Substitutions in a minibinder against a NuiA-like nuclease inhibitor

The surface that the binder covers has a hydrophobic part, made of phenylalanine, leucine, isoleucine and methionine side chains from strand and helix, and an acidic part, made of glutamates and aspartates lying mostly in loops. It belongs to the sugar-non-specific nuclease inhibitor NuiA-like protein from Adhaeribacter, and the sequence used may be one domain of that protein.

Target: MAEVNAPAVDIFMKNLQERCEGLFYLSESEYPLEPIILEVSDTAAVTNADVLKLAGQPEDAPVEVVDLPYFLRNQTADVPDPDEFIQTMVQRFRDLQAFLLAQLQEVKVYRIGRREIQVYALGKLNQSQLAGFKTTSVET

Starting binder, 90 residues: GKKEIVSIEELKELIKSEDQKEYIKQFKENFKKLPTSKKIELLKKLADFVRNELPKYGVSPNYIRNVRLYIRVLLHEYEKELEKEQKEQQ

This is the structural model for those sequences.
């Protein structure tokens, strides 16, 4: 059963890995965007508590859920008079956002905890898998 | 041996020095010659300086954020280069 879809999932994850490579979420820190895939029993039934458990976070950790364009608003915004490096980073984040929104359903960004916020940007890849990226946002 | 090229003390002196152009030129030349692991070490020290000390001199927060990002991307590239070098030694 899982072997039937393995090439499509492998292709998706390879593409995601290439798109995340060398991208950093800029907050008070510079944590990398790490591609992830999570196994669930039914992606239609996933709750915040399920995500906390999968992320290894305390069940009472605070969770804020935002959409992906809002989460990446400062990485995808126009920059006045950008140099080539900055414009490349902006375009890479725009391309990654578009890729995730096109390939995944119901993309949500789970912001878990305070100060060192564990971030899980996840969408439905299929009936049993969530995929996207994780990072950390330091907000003091 | 050679003086440590990028140290916190040398960076503080650079900010105060009228010889900034010569120091930057010398830094670039010496940096190119360093082993990959040493380049990584110095970039980590530079990143710490940019984050913790440079704001004290009134440098724009937006400029500091861009420099932090640039250093982080450079570190990533040299860390990949170091991994290649270590695999070739196996």
């Amino acid at each position: 059963m899982a072997e039937v879809n393995a090439p499509a999932v492998d292709i998706f994850m390879k593409n995601l890995q290439e798109r995340c490579e060398g991208l950093f979420y800029l907050s008070e820190s510079e944590y990398p965007l790490e591609p992830i895939i999570l196994e669930v029993s039914d992606t239609a039934a996933v709750t915040n508590a399920d995500v906390l458990k999968l992320a290894g976070q305390p069940e009472d950790a605070p969770v804020e859920v935002v959409d992906l364009p809002y989460f990446l608003r400062n990485q995808t915004a126009d920059v006045p008079d950008p140099d080539e490096f900055i414009q490349t980073m902006v375009q890479r984040f725009r391309d990654l956002q578009a890729f995730l929104l096109a390939q995944l359903q119901e993309v949500k960004v789970y912001r878990i905890g305070r100060r060192e916020i564990q971030v899980y940007a996840l969408g439905k890849l299929n009936q049993s898998q969530l995929a996207g990226f994780k990072t950390t946002s330091v907000e003091t | 041996g050679k003086k440590e090229i990028v140290s916190i003390e040398e960076l503080k002196e650079l900010i105060k020095s009228e010889d900034q152009k010569e120091y930057i030129k010398q830094f670039k030349e010496n940096f190119k010659k360093l082993p990959t692991s040493k380049k990584i070490e110095l970039l980590k020290k530079l990143a710490d300086f940019v984050r913790n000390e440079l704001p004290k001199y009134g440098v724009s927060p937006n400029y500091i954020r861009n420099v932090r990002l640039y250093i982080r991307v450079l570190l990533h590239e040299y860390e990949k280069e170091l991994e290649k070098e270590q695999k070739e030694q196996q």

All structures and binding effects here are predictions, not measurements, and they may be mistaken.

At the start, the binder works mainly through helix 4. Its R65, N66, L69, Y70 and V73 cover the target's F24, L26, F85, I86 and M89. Binder R68 and R72, with R51 from helix 3, meet the target's stretch from S27 to E30, while binder H76 and K80 reach target E21. Each mutant is made from the running best, initially this design, and compared with it.

(1) N62Q, R65K, Y70F and H76Y together rank better, and this mutant becomes the running best. All four lie in binder helix 4. The longer Q62 reaches target V79, where asparagine has no steady contact. Y76 keeps histidine's hydrogen bond to target E21 and its packing against E21 and F24, and adds G22. Binder K65 and F70 keep their predecessors' partners, target L26 and F85. Wider coverage may explain the gain, but no single substitution can be credited.

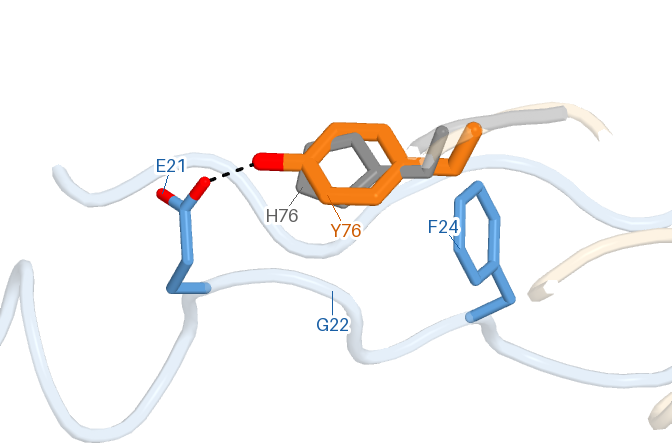
H76Y beside target E21, G22 and F24, with the old side chain gray, the new one orange and target residues blue, as in all the close-ups. Only one of the repeated predictions is pictured each time, with dashes for its possible hydrogen bonds; a bond that most other predictions lack is treated as absent in the text.

(2) The mutant with I24L, Q62N and Y76R ranks far worse and cannot be placed on the target with confidence. Binder I24, in helix 2, has no steady contact to lose. The other two substitutions remove the glutamine touching target V79 and the ring lying against target E21, G22 and F24. Since the starting design docks with N62, the loss of the ring is the likelier cause.

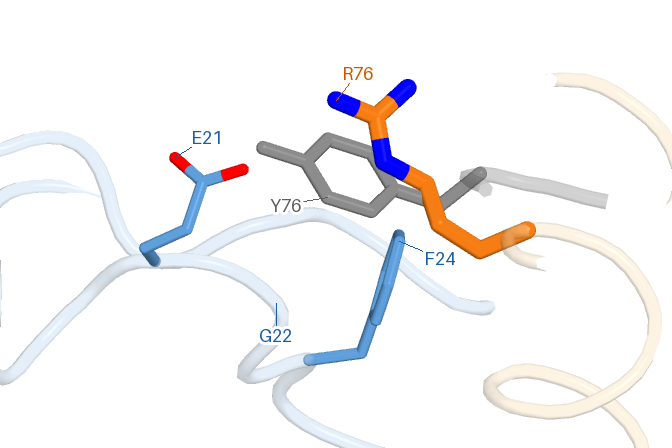
Y76R with target E21, G22 and F24.

(3) Combining I24K, R51K and L75I gives an expected stronger binder, and all three are carried forward. Binder K51 keeps the hydrogen bond to the backbone of target E28 but lacks arginine's salt bridge to E30. Binder positions 24 and 75 have no steady target contact before or after. The contacts do not explain the improvement, though they show that the design can do without that salt bridge.

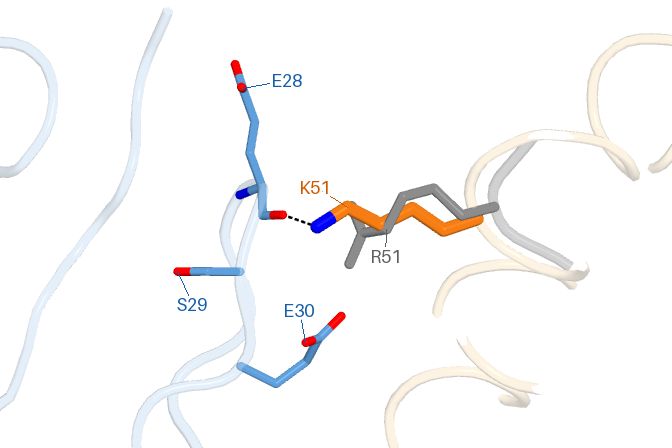
R51K with target E28, S29 and E30.

(4) With R68H, L69Y and K80L, the design ranks far worse, and no reliable pose emerges. In the running best, binder R68 forms a salt bridge with target E30 and binder K80 another with target E21, while binder L69 rests on target F85 and M89. The mutant removes two positive charges facing acids and puts a bulky, hydroxyl-bearing ring into a hydrophobic contact. Any of these could be responsible.

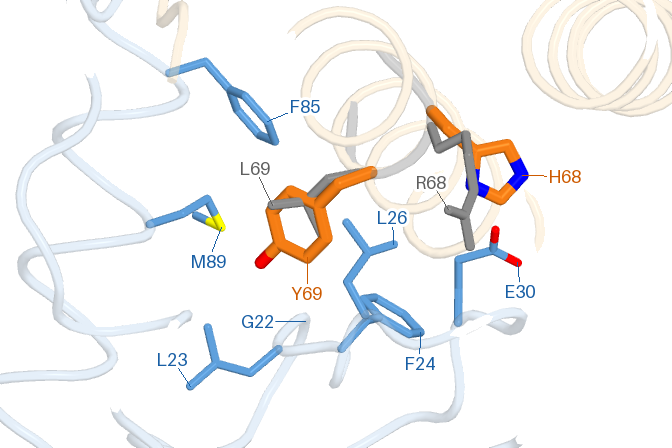
L69Y and R68H, laid onto the earlier design's pose, with target G22, L23, F24, L26, E30, F85 and M89.

(5) R68A alone is expected to be a weaker binder. The arginine does three jobs on the target: it packs against L26, hydrogen-bonds to the S27 backbone and pairs with E30. Alanine only grazes E30, and the binder shifts. Its L69 trades target M89 for L26, its K51 loses the E28 backbone, and its Q62 leaves V79. The long, charged side chain therefore seems to help position the whole binder.

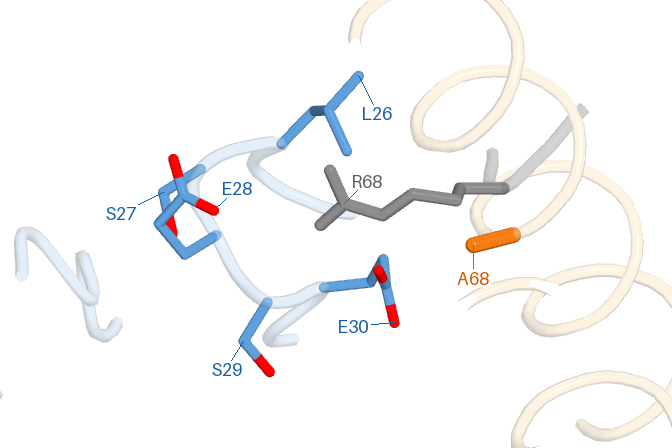
R68A with target L26, S27, E28, S29 and E30.

(6) K51L, L69F, F70H and R72L leave the design ranking far worse, without a dependable binding mode. Leucine cannot reproduce the side-chain hydrogen bonding of binder K51 near target E28, or the charge of binder R72 beside target E30. Meanwhile both binder 69 and 70, which press on target F85, change, one growing bulkier and the other more polar. The effects cannot be separated.

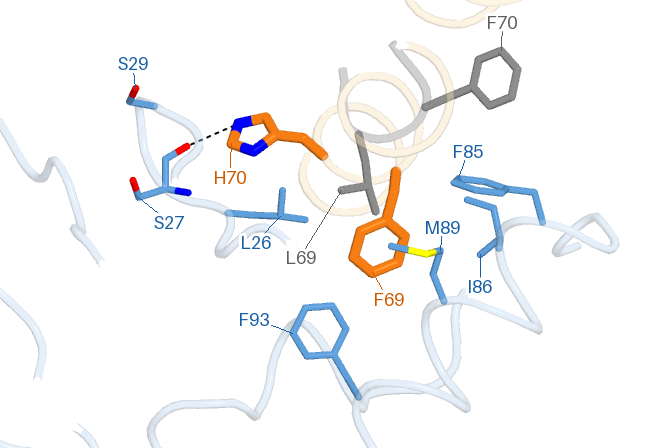
L69F and F70H with target L26, S27, S29, F85, I86, M89 and F93.

(7) The single substitution F27I ranks better and joins the running best. Binder position 27, in helix 2, makes no steady target contact as either residue. However, nearby binder K24 now forms a salt bridge with target D83. The smaller side chain may let helix 2 settle differently, an indirect way to improve an interface.

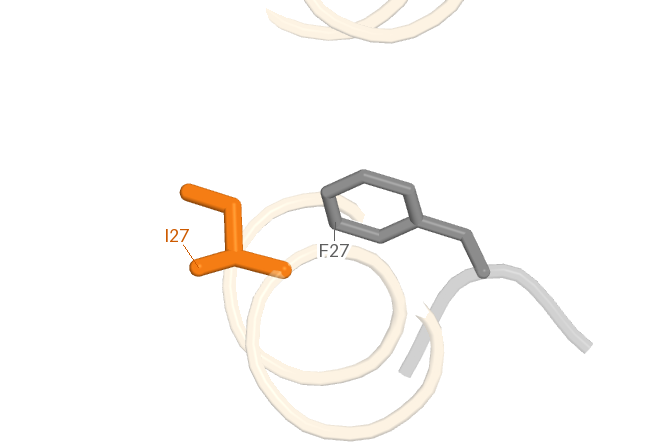
F27I, with the old binder laid onto the new pose and no target residue near enough to draw.

(8) K65R ranks about the same, so lysine stays. Both residues lie against target L26, presumably through the hydrocarbon portion of their side chains. Close by, binder L69 takes over the L26 contact of binder R68, which gains a hydrogen bond to the backbone of target S29. This rearrangement brings no clear advantage.

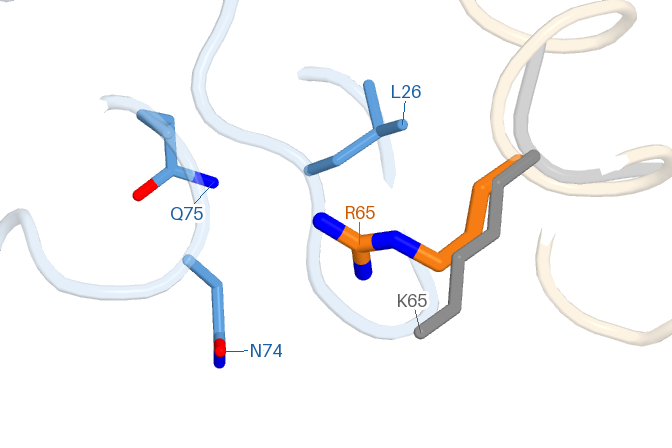
K65R with target L26, N74 and Q75.

(9) A much weaker binder is predicted for K24R, L69V, F70Y and R72H together. Yet contacts persist. Binder R24 keeps the salt bridge to target D83 and adds F85, V69 touches target L26 as well as F85 and M89, and Y70 stays on F85. Binder H72 still packs against target F24 and E30 and hydrogen-bonds to E30. The contacts do not account for the drop, although valine's poor helix propensity or histidine's weaker charge might contribute.

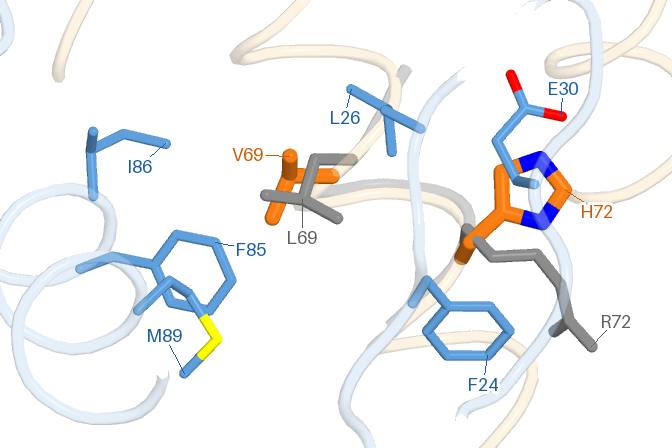
L69V and R72H with target F24, L26, E30, F85, I86 and M89.

(10) K65Q leaves the ranking essentially unchanged and is not adopted. Glutamine rests on target L26 just as lysine and arginine do. Since a neutral residue serves equally well, binder position 65 appears to supply packing, with little need for charge.

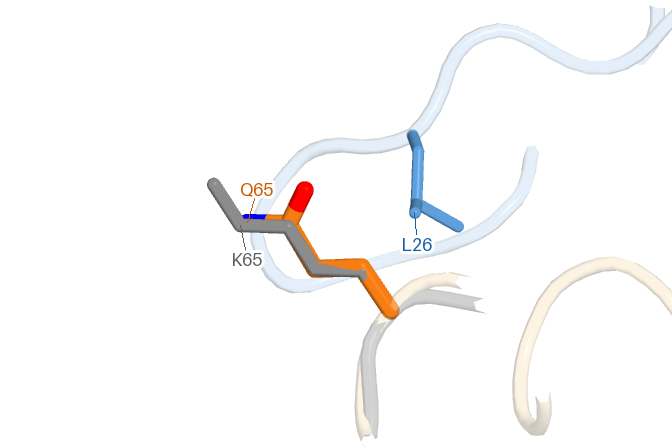
K65Q with target L26.

(11) The Q20M mutant ranks worse. Binder Q20, in helix 2, only brushes target D81 and D83, and methionine makes no steady contact. The salt bridge between binder K24 and target D83 also disappears. A polar amide may suit this acidic loop better than a hydrophobic side chain, helping to keep helix 2 within reach.

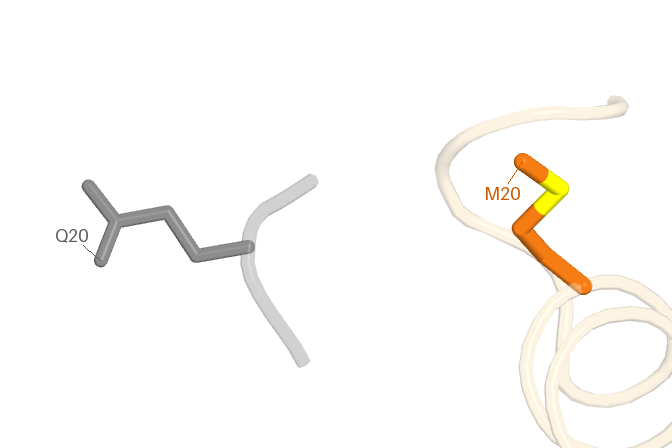
Q20M, with the old binder laid onto the new pose and no target residue near enough to draw.

(12) Together, L69W, F70I and Y76M rank far worse, and the complex has no trustworthy pose. Tryptophan is much larger than the leucine on target F85 and M89. The other substitutions take away the rings that cover target F85 and the E21, G22 and F24 patch. All three new residues are hydrophobic, which suggests that shape matters here as well as oiliness.

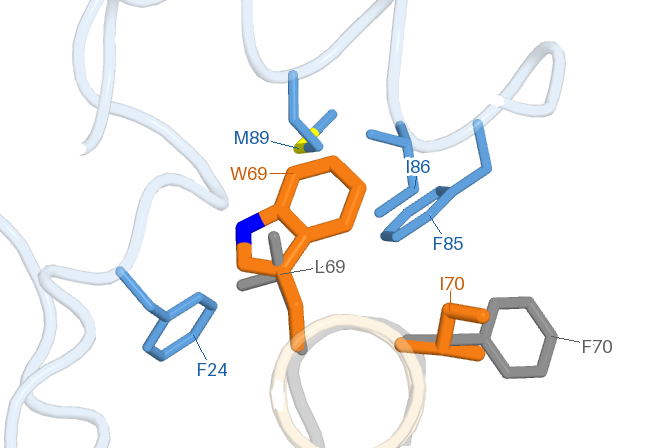
L69W and F70I, laid onto the earlier design's pose, with target F24, F85, I86 and M89.

(13) The set K51P, Q62L, L69M and K80D is expected to bind far more weakly, and its placement is uncertain. Proline removes the binder lysine that bonds to the target E28 backbone and may distort helix 3. Aspartate at binder 80 puts a negative charge where lysine pairs with target E21. These look harsher than the changes facing target V79, F85 and M89, so the result says little about L62 or M69.

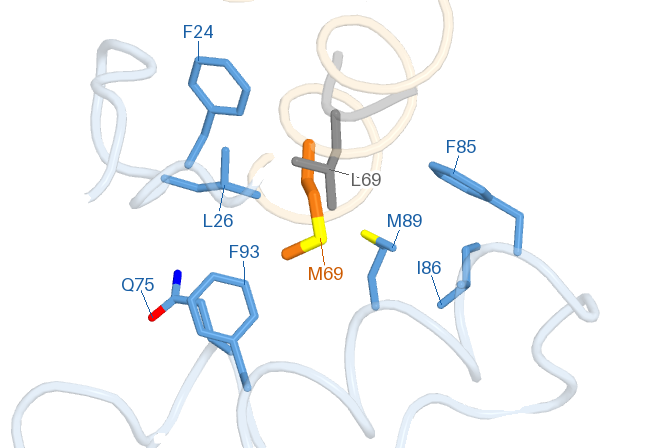
L69M with target F24, L26, Q75, F85, I86, M89 and F93.

(14) K51E by itself ranks far worse. The hydrogen bond to the backbone of target E28 is lost, and the glutamate finds no steady partner, probably because target E28 and E30 repel it. Binder Q62, N66 and R68 also lose their packing on target V79, I86 and L26, respectively. New contacts from binder K24 and R68 do not compensate.

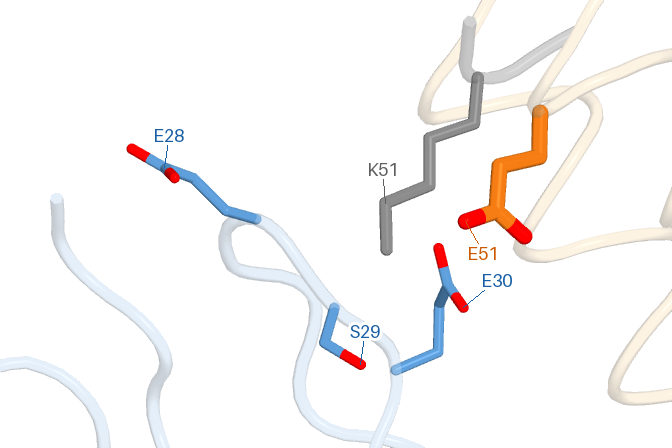
K51E with target E28, S29 and E30.

(15) N66I produces what is predicted to be a far weaker binder. Isoleucine packs against target I86, as asparagine does, and might seem the more natural partner. But binder Q62 loses target V79 and binder K24 loses its salt bridge to target D83, while binder R68 gains a bond to the target E28 backbone. The branched side chain may fit this spot poorly and nudge the helix.

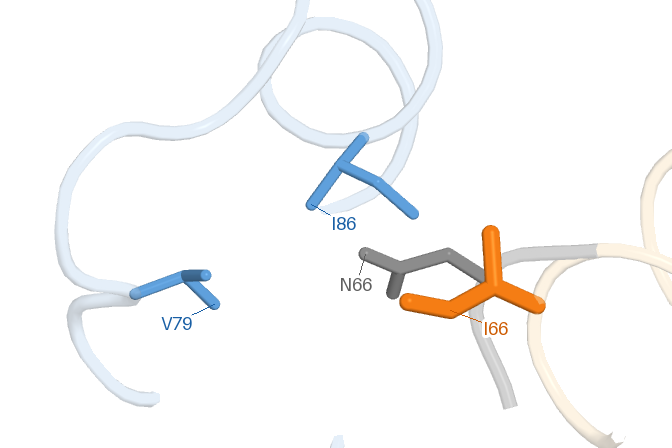
N66I with target V79 and I86.

(16) Q20M, K24Y, K51H and Y76F in combination rank far worse. Binder F76 preserves the packing against target E21, G22 and F24. In contrast, binder M20 and Y24 make no steady contact, and H51 hardly reaches target E28. Packing on target V79 is lost too, as are the contacts of binder R68 with L26 and binder L69 with M89. Losing two lysines that face acidic loops is a plausible cause, and Q20M is already unfavorable alone.

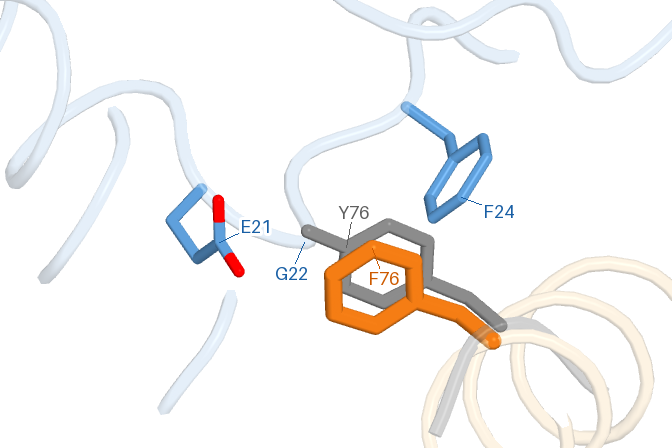
Y76F with target E21, G22 and F24.

(17) For E18G, K24M and K56Q the ranking holds about level, and the running best is retained. Binder positions 18, in a loop, and 56, in helix 3, have no steady target contact either way. Binder M24 replaces the salt bridge with packing against target D83 and F85, while binder Q20 hydrogen-bonds to D83 and binder K21 packs against it. The salt bridge thus seems replaceable when other contacts hold this loop.

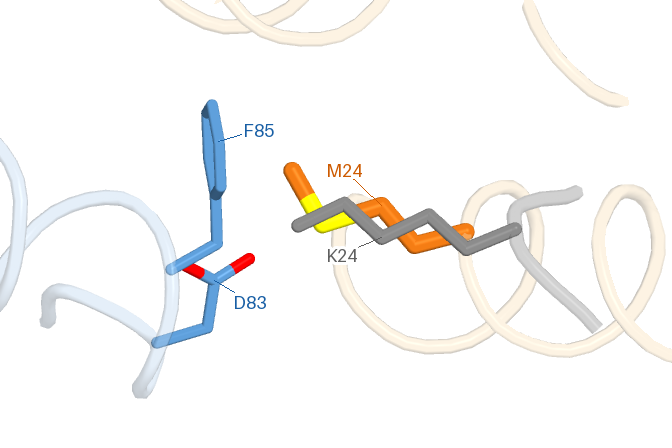
K24M with target D83 and F85.

(18) Q20F is expected to be a weaker binder. Like methionine, phenylalanine gives up glutamine's light touch on target D81 and D83, and binder K24 again loses its salt bridge. Added packing of binder K51 against target E28 does not make up for it. Two hydrophobic replacements now point to a preference for a polar residue here.

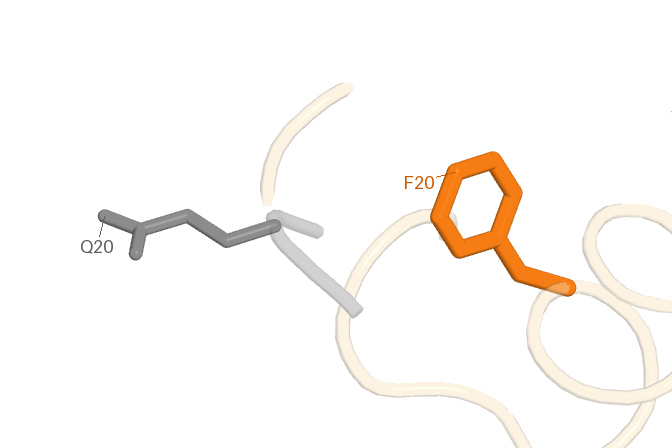
Q20F, with the old binder laid onto the new pose and no target residue near enough to draw.

(19) The mutant carrying R68S, R72I and V73Y ranks far worse, with no convincing docked arrangement. It removes both binder arginines that meet target E30, along with their bonds to the target backbone. It also puts a large ring where valine fits against target F24 and F85. Mutant 5 shows that losing R68 is costly alone, and the other two substitutions may add to that cost.

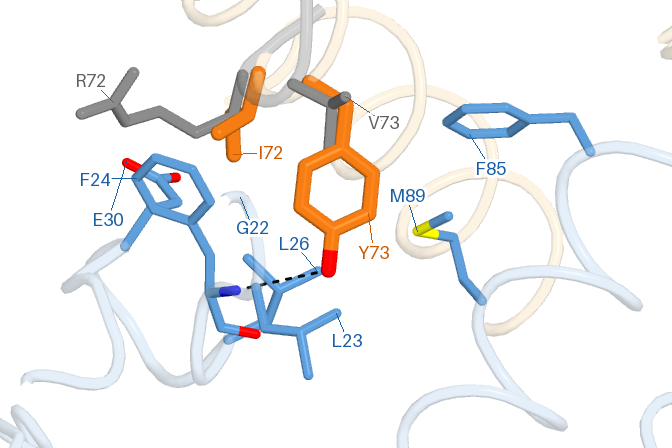
V73Y and R72I with target G22, L23, F24, L26, E30, F85 and M89.

The overall best is mutant 7, which ranks far better than the start and has a confidently predicted interface. It carries I24K, F27I, R51K, N62Q, R65K, Y70F, L75I and H76Y.

Final binder: GKKEIVSIEELKELIKSEDQKEYKKQIKENFKKLPTSKKIELLKKLADFVKNELPKYGVSPQYIKNVRLFIRVLIYEYEKELEKEQKEQQ

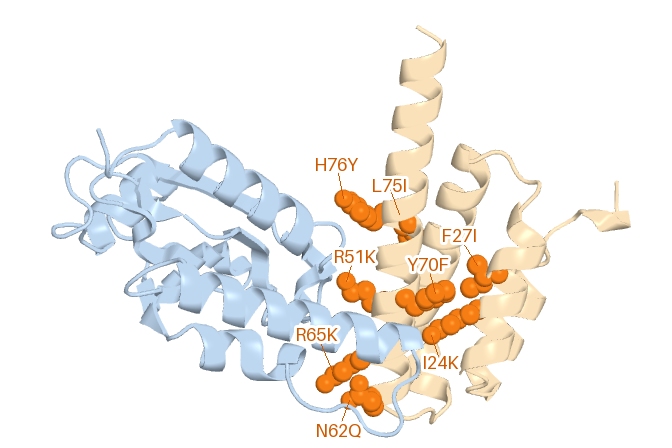
The whole final complex, with the target pale blue, the binder pale orange and the side chains that differ from the start as orange spheres.

For this target, the predictions favor a closely fitted hydrophobic face on helix 4. Binder L69, F70 and V73 cover target F85, M89 and F24, and an aromatic ring at binder 76 lies over target E21, G22 and F24. Every mutant that changes L69 ranks far worse, although each has other substitutions too. Beside this face, the predictions prefer asparagine to isoleucine at binder 66, against target I86, and glutamine at binder 62 reaches target V79. Binder 65 accepts lysine, arginine or glutamine against target L26.

Around the edge, the predictions favor long, positive side chains: binder K51 at target E28, R68 and R72 at E30, and K80 at E21. Single substitutions support this for positions 51 and 68, while the evidence for 72 and 80 comes only from combinations. Near target D83, the favored arrangement is a polar Q20, isoleucine at 27 and lysine at 24 on the binder, with methionine at 24 tolerated in one combination. The changes to avoid are an acid at binder 51, truncation of R68, hydrophobic residues at 20, isoleucine at 66 and, less certainly, larger rings at 69 and 73.